Side-chain swaps in a minibinder against a Hint domain protein

The target was a Hedgehog/Intein (Hint) domain-containing protein from Rhodobacterales: MHPAGRNIVATGLVPGAIVLTLDGEMPVEFLGPGDRVISRDAGMVELRRVSVAPVRCEMIEICGGALGHTRPERNVILPADQKLLLRDWRAQALYGKPQALATLRDLVDGEFVRHVGHRDTRLISLGFDGNHILYVDGLELAFERPEQLRKAA

The starting design was a minibinder of 74 residues: MKKESREELEKQYEEVEKEIKELFKILKEARKEGDGPLIRKALKWLVKKFRELGKLEKQLEELDEGDDDFDDDQ

The two are predicted to dock like this:
Amino acid sequence: MHPAGRNIVATGLVPGAIVLTLDGEMPVEFLGPGDRVISRDAGMVELRRVSVAPVRCEMIEICGGALGHTRPERNVILPADQKLLLRDWRAQALYGKPQALATLRDLVDGEFVRHVGHRDTRLISLGFDGNHILYVDGLELAFERPEQLRKAA
Amino acid sequence: MKKESREELEKQYEEVEKEIKELFKILKEARKEGDGPLIRKALKWLVKKFRELGKLEKQLEELDEGDDDFDDDQ
Repeated sequence: MHPAGRNIVATGLVPGAIVLTLDGEMPVEFLGPGDRVISRDAGMVELRRVSVAPVRCEMIEICGGALGHTRPERNVILPADQKLLLRDWRAQALYGKPQALATLRDLVDGEFVRHVGHRDTRLISLGFDGNHILYVDGLELAFERPEQLRKAA
Repeated sequence: MKKESREELEKQYEEVEKEIKELFKILKEARKEGDGPLIRKALKWLVKKFRELGKLEKQLEELDEGDDDFDDDQ
């Protein structure tokens, strides 16, 4: 049962996004439950669930290298509500911390991180037993348990 | 036509640092007021200025590493 007519927080990866796993870099669409992925926060973690949903949401493109330290490794497109770890000047400037978890929408500058419009896309969400930060095309992206959905079930 | 001196590069670096500080002030005030367009503009210029700062740092490092470019008689 899906909410109708409301702004849905859309997160996840488009097909072709490259996830760092124990077995190397893999397109996200090739991952399944039981696969071992590399997390920043916990080392190797086991993938428990893969959810694929067609969505229409605002997408943001990040130019290669725009987030410092050659990150991302190439141009990437992500939903605007996707969260990522900042570890450059943006963390201090926007959050008063040396590192901060940010929503991609808040990083838009119009040239290097920019809206590319609402798009119909397939988003792939990776589920774990906890919250983890994964490496995707060199970005550090958060994959969080949907606590509201967990409790409402 | 001559490459820039250390003094010229250091002056440029200080000017870029001052611009970054002003952009941080602008960004802080824009976020407090919820001025989305100004936030985005400040972020854009901050990215450009940090790129410029990095370029100047690289040029200064090249001066410190030596002034005998391409000379094999080290």

The site combined helical and loop regions of the target. Its helices supplied the nonpolar W89, A93, L94 and L107, along with R90 and D106. Its loops supplied V108, the acidic D109 and E111, the aromatic F112, and the stretch from G65 to H69.

At the start, the binder's first helix laid F24, L27 and R31 against the target's W89, A93 and L94. Its second helix met W89 with L43, L46, V47 and F50, and reached the loop from V108 to F112 with side chains including R40, K44, K48 and R51.

All structures and outcomes described here were computed, and none was measured in an experiment. Every swap was made in the binder, and each variant was built from the running best and compared with it.

1. F24T/K44Q/L46I was predicted to weaken binding greatly. The variant could not be placed reliably on the target, so its contacts were unknown. In the starting design, F24 and L46 had both lain against the target's W89, and K44 beside the acidic D109 and E111. Losing an aromatic ring, losing a positive charge and introducing β-branched residues into helices were all plausible costs, but they could not be separated.

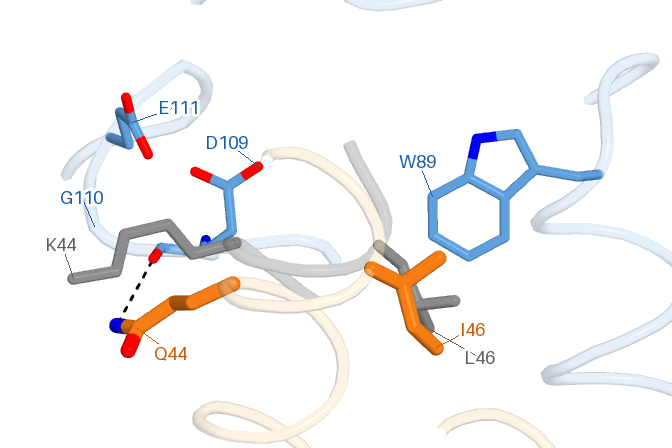
K44Q and L46I near the target's W89, D109 and E111, with old side chains in gray, new ones in orange and target residues in blue. Only one of the repeated predictions is pictured each time, with dashes for its possible hydrogen bonds; some don't hold up in repeat predictions, and the text doesn't count them.

2. L43V/L46H was predicted to be very harmful, and no dependable model of the complex emerged. Both leucines had touched the target's W89, and L43 had also reached L107 and D109. A shorter valine and a polar histidine probably covered this largely nonpolar patch less well, though either might have been responsible.

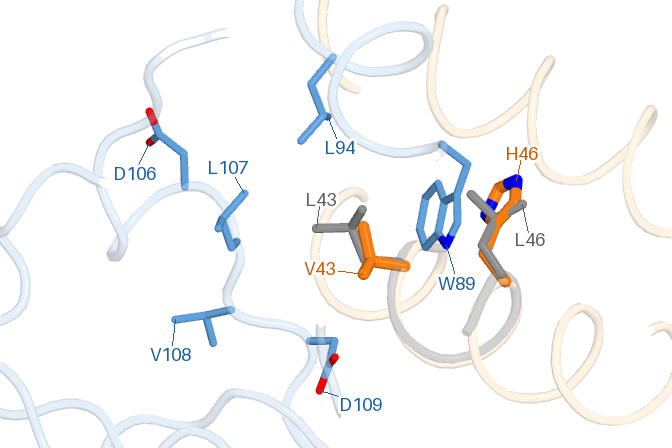
L43V and L46H, overlaid on the earlier design's pose, with the target's W89, L94 and D106 to D109.

3. R31K/F50N was predicted to diminish binding. Lysine preserved arginine's contact and backbone hydrogen bond with the target's L94, N50 still met W89, and the binder's L27 gained a contact with A93. The contacts therefore did not explain the decline. One possibility was that a small, polar asparagine made a poorer partner for tryptophan than phenylalanine had.

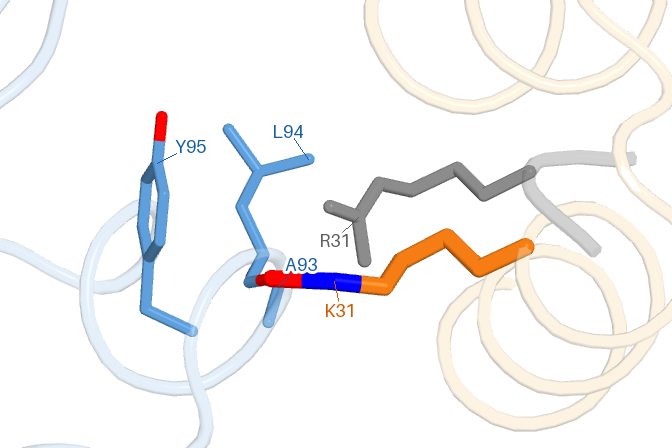
R31K beside the target's A93, L94 and Y95.

4. For L43H alone, the prediction was a severe weakening of binding. Leucine had sat among the target's W89, L107 and D109, whereas the histidine variant had no well-defined position on the target. This single swap marked position 43 as sensitive, presumably because a rigid, polar ring fitted badly in a space suited to a branched hydrocarbon.

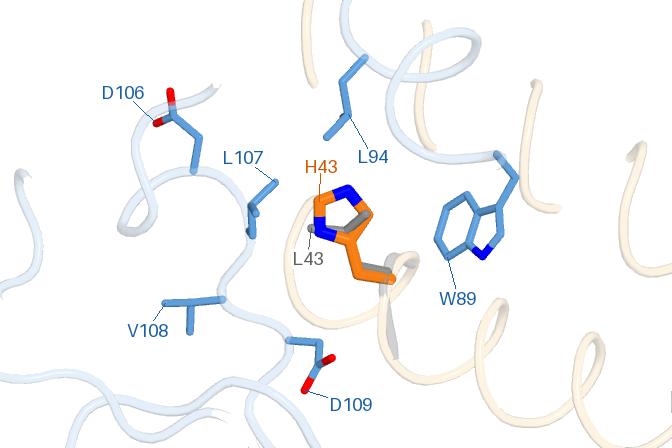
L43H, overlaid on the earlier design's pose, among the target's W89, L94 and D106 to D109.

5. R31L/K48M/R51A was predicted to diminish binding sharply, and its placement was uncertain. Three positive charges disappeared together. R31 had hydrogen-bonded to the backbone of the target's L94, K48 had formed a salt bridge with E111, and both K48 and R51 had leaned on F112. The loss could not be assigned to any one swap.

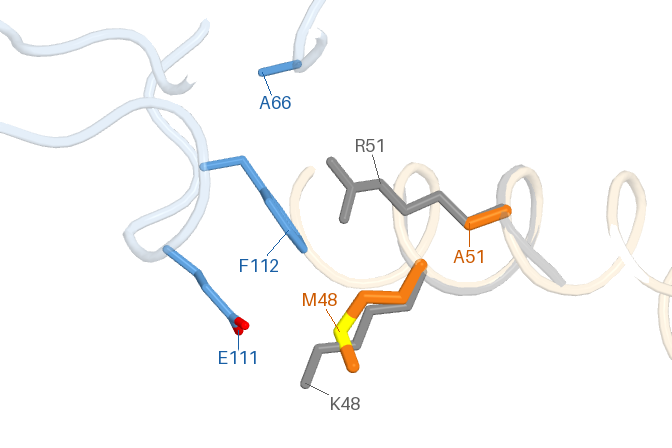
K48M and R51A, overlaid on the earlier design's pose, near the target's A66, E111 and F112.

6. K48R/G54E was predicted to strengthen binding and became the running best. Arginine retained the salt bridge to the target's E111 and the contact with F112, while E54 grazed G68 and H69, where glycine had made no consistent contact. Elsewhere, the binder's R31 added a hydrogen bond to the A93 backbone, L43 reached L94, and R40 left V108 and D109. Arginine's flat, charged end may have suited an acid next to an aromatic ring, or replacing glycine may have steadied the helix.

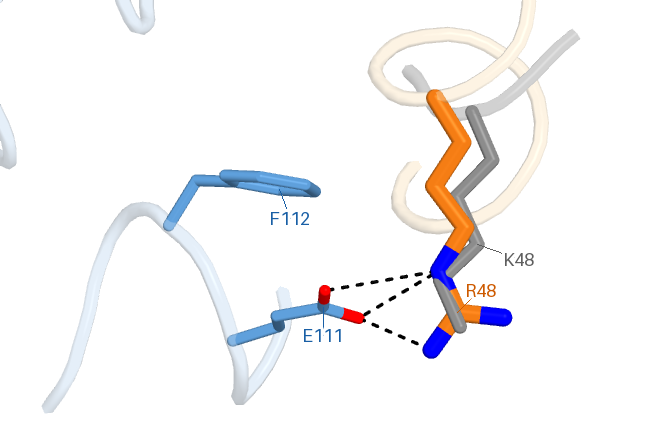
K48R with the target's E111 and F112.

7. R31Y was predicted to be strongly harmful, leaving no credible bound arrangement. Arginine had rested on the target's L94 and hydrogen-bonded to the backbone of A93 and L94. The stiff, bulky tyrosine ring may have been unable to settle into a space that an aliphatic chain could occupy.

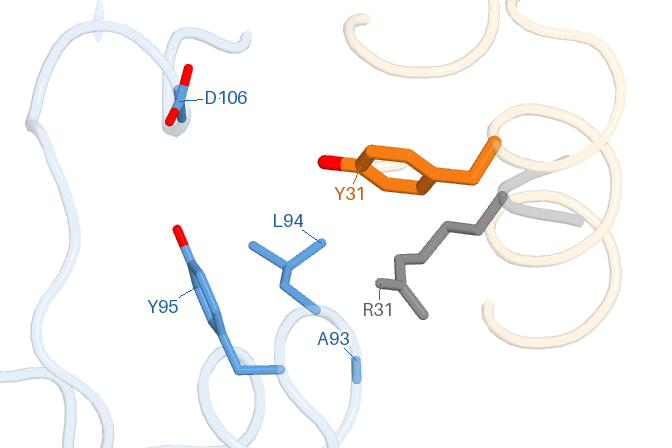
R31Y near the target's A93, L94, Y95 and D106.

8. A large drop in binding was predicted for L43M/K44H, whose position on the target remained unresolved. L43 had touched the target's W89 and L94, and K44 had lain against E111. Methionine kept the nonpolar character but changed the shape, while histidine shortened the side chain and gave up most of its charge. Either change could have disturbed the fit.

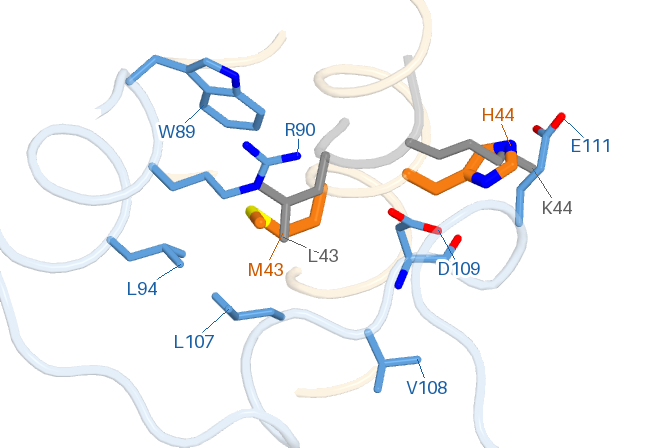
L43M and K44H among the target's W89, R90, L94, L107, V108, D109 and E111.

9. K11A/V47T/F50Y was predicted to boost binding, and all three swaps were carried forward. Valine had touched the target's W89 and F112. Threonine, similar in shape but bearing a hydroxyl, kept the F112 contact and hydrogen-bonded to R90. Y50 stayed against W89, and position 11 had no regular contact before or after. The binder's R40 regained V108, while R31 lost its bond to A93. The new bond to R90 was a plausible source of the gain, but no variant isolated it.

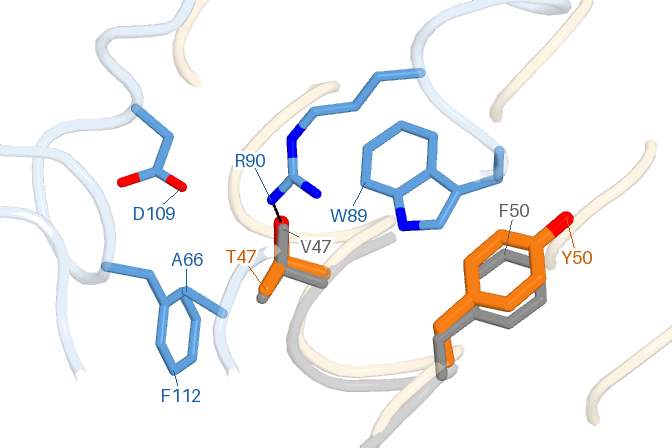
V47T and F50Y with the target's A66, W89, R90, D109 and F112.

10. L46N/E54W was predicted to weaken binding. Tryptophan lay against the target's H69 and T70, where glutamate had only brushed G68 and H69, and N46 remained next to W89. The binder's F24, L27 and R51 also gained contacts with Q92, W89 and the G64 backbone, respectively. These additions did not account for the outcome. A polar asparagine beside W89 may have cost more than they returned, although W54 could also have been unfavorable.

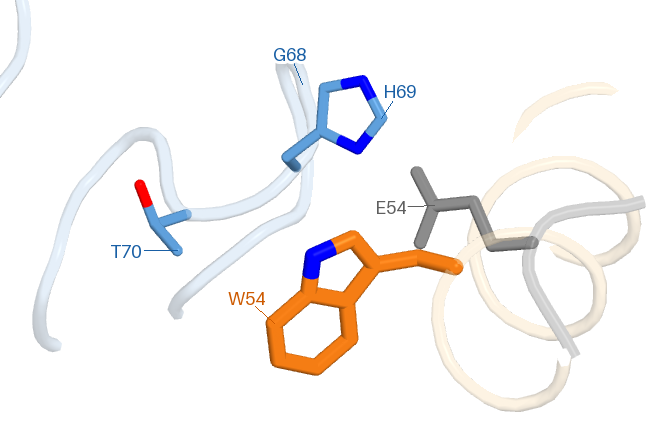
E54W beside the target's G68, H69 and T70.

11. The prediction for F24V/T47D was that it would be highly harmful. Valine kept phenylalanine's contact with the target's A93 but no longer reached W89. Aspartate lost both the hydrogen bond to R90 and the contact with F112, and lay against W89 instead. An acid might have seemed a natural partner for R90, but no salt bridge appeared. A charge beside the tryptophan was a likely cost, though the two swaps were not tested separately.

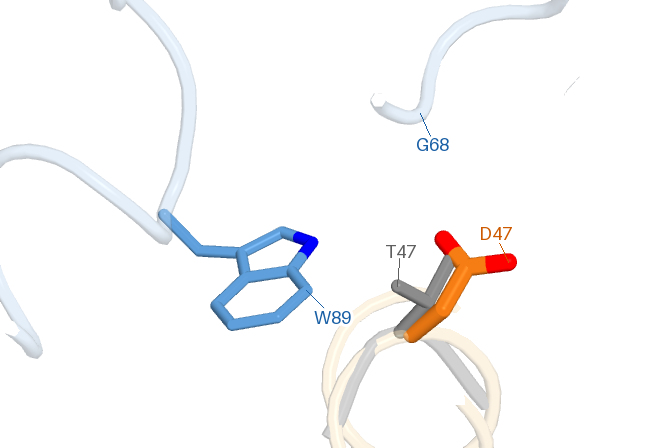
T47D near the target's G68 and W89, with the old binder overlaid on the new pose.

12. R31L by itself was predicted to be helpful and gave a new running best. Leucine gave up the hydrogen bond to the backbone of the target's L94 but kept the contact with that residue. The bond was evidently dispensable, and a compact aliphatic partner seemed to suit L94 better than arginine or the bulky tyrosine. This also pointed to K48M or R51A as the trouble in variant 5, although the surrounding design had since changed.

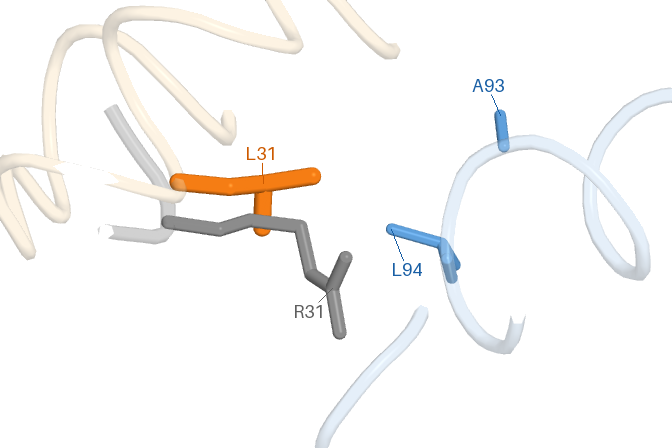
R31L against the target's A93 and L94.

13. R51I was predicted to be harmless, with no clear gain, and the running best kept its arginine. Isoleucine lost hydrogen bonds to the backbone of the target's G64 and G65 but still touched F112. Covering that ring may have mattered more here than the charge or the bonds.

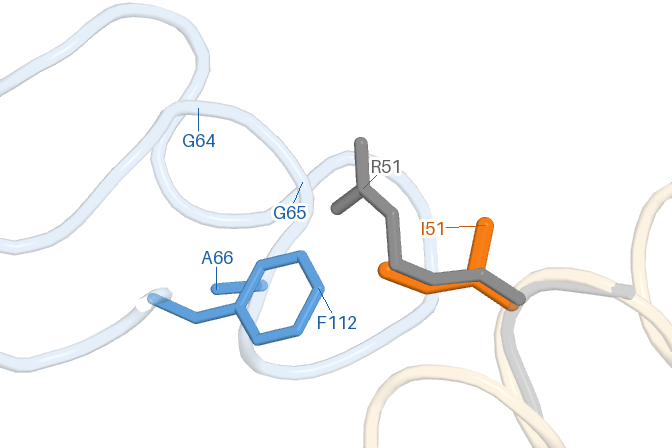
R51I with the target's G64, G65, A66 and F112.

14. F24L/I39K was predicted to strengthen binding, and the pair entered the running best. Phenylalanine had touched the target's W89 and A93, whereas leucine only skimmed A93, which the binder's L27 now also contacted. Isoleucine at 39 had had no lasting partner, but lysine hydrogen-bonded to the backbone of the target's D106. The long, polar side chain may have extended the interface, though the credit could not be divided between the swaps.

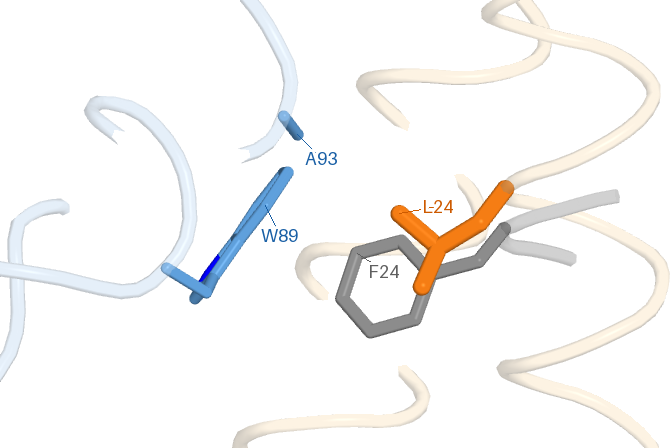
F24L near the target's W89 and A93.

15. L46W was predicted to diminish binding substantially. Leucine had lain against the target's W89, but tryptophan touched A93 instead. The binder's L43 also lost W89, while L24 moved into fuller contact with A93. The larger ring apparently disrupted the fit around W89, removing two of its leucine partners at once.

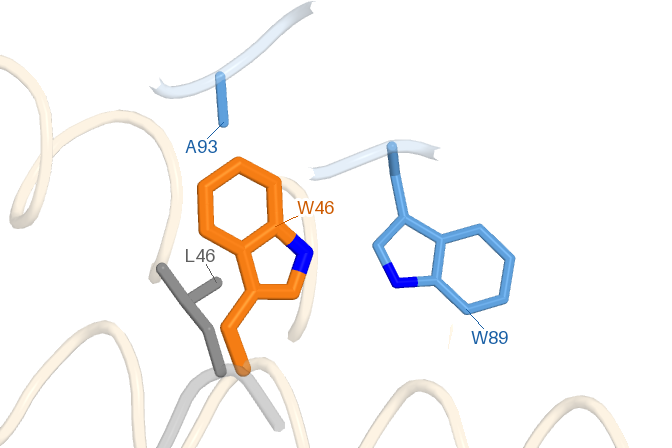
L46W beside the target's W89 and A93.

16. K39R was predicted to leave binding essentially unchanged and was not adopted. Lysine's hydrogen bond to the backbone of the target's D106 gave way to a marginal contact by arginine. That particular bond therefore seemed to contribute little, and either long, basic residue was tolerated.

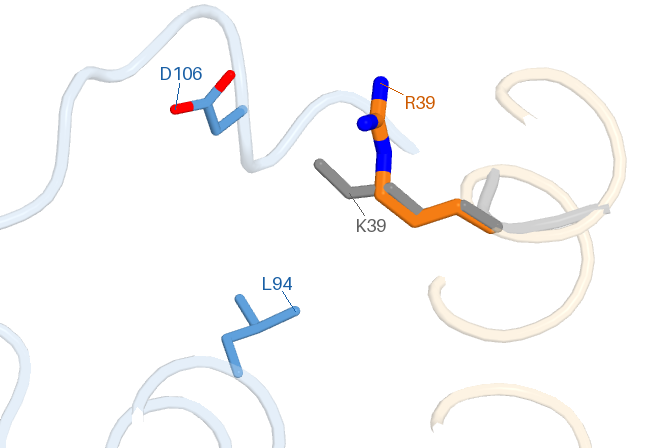
K39R near the target's L94 and D106.

17. K58L/L60M was predicted to be neutral, so the running best stood. Neither position touched the target consistently before or after the swaps, which probably explained why changing their chemistry made little difference.

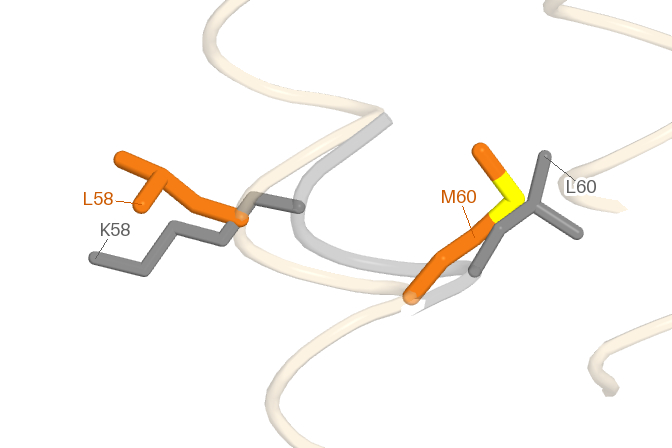
K58L and L60M, with no target residue close enough to be drawn.

The best design overall was variant 14, which carried K11A/F24L/R31L/I39K/V47T/K48R/F50Y/G54E and was predicted to bind far more strongly than the starting design, with a confidently modelled interface.

Its sequence was: MKKESREELEAQYEEVEKEIKELLKILKEALKEGDGPLKRKALKWLTRKYRELEKLEKQLEELDEGDDDFDDDQ

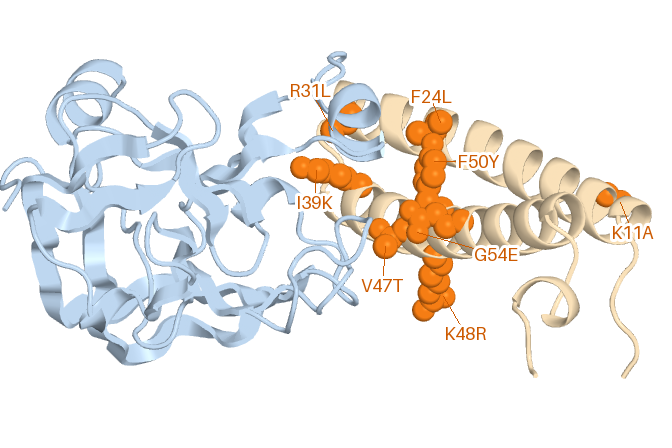
The whole final complex, with the target in pale blue, the binder in pale orange and side chains that differ from the start as orange spheres.

Taken together, the predictions favored a closely fitted nonpolar center on the target's W89, A93 and L94. The binder supplied it with leucines at 27, 31, 43 and 46 and an aromatic residue at 50. Single swaps gave the firmest guidance: leucine was preferred to arginine at 31, while tyrosine at 31, histidine at 43 and tryptophan at 46 were changes to avoid. Every variant that replaced L43 or L46 fared worse. At 24, leucine appeared in an improved variant, whereas threonine and valine appeared only in much poorer ones.

Around that center, the predictions favored a small hydroxyl-bearing residue at 47 for the target's R90, rather than an acid, and positive side chains at 44 and 48 facing E111, although this evidence came from combined swaps. The target's F112 was covered by the binder's T47, R48 and R51, with isoleucine serving about as well at 51. Lysine or arginine suited position 39 near the target's D106. Backbone hydrogen bonds at the edges were expendable in the models, while the fit around W89 and L94 appeared to be the feature most worth preserving.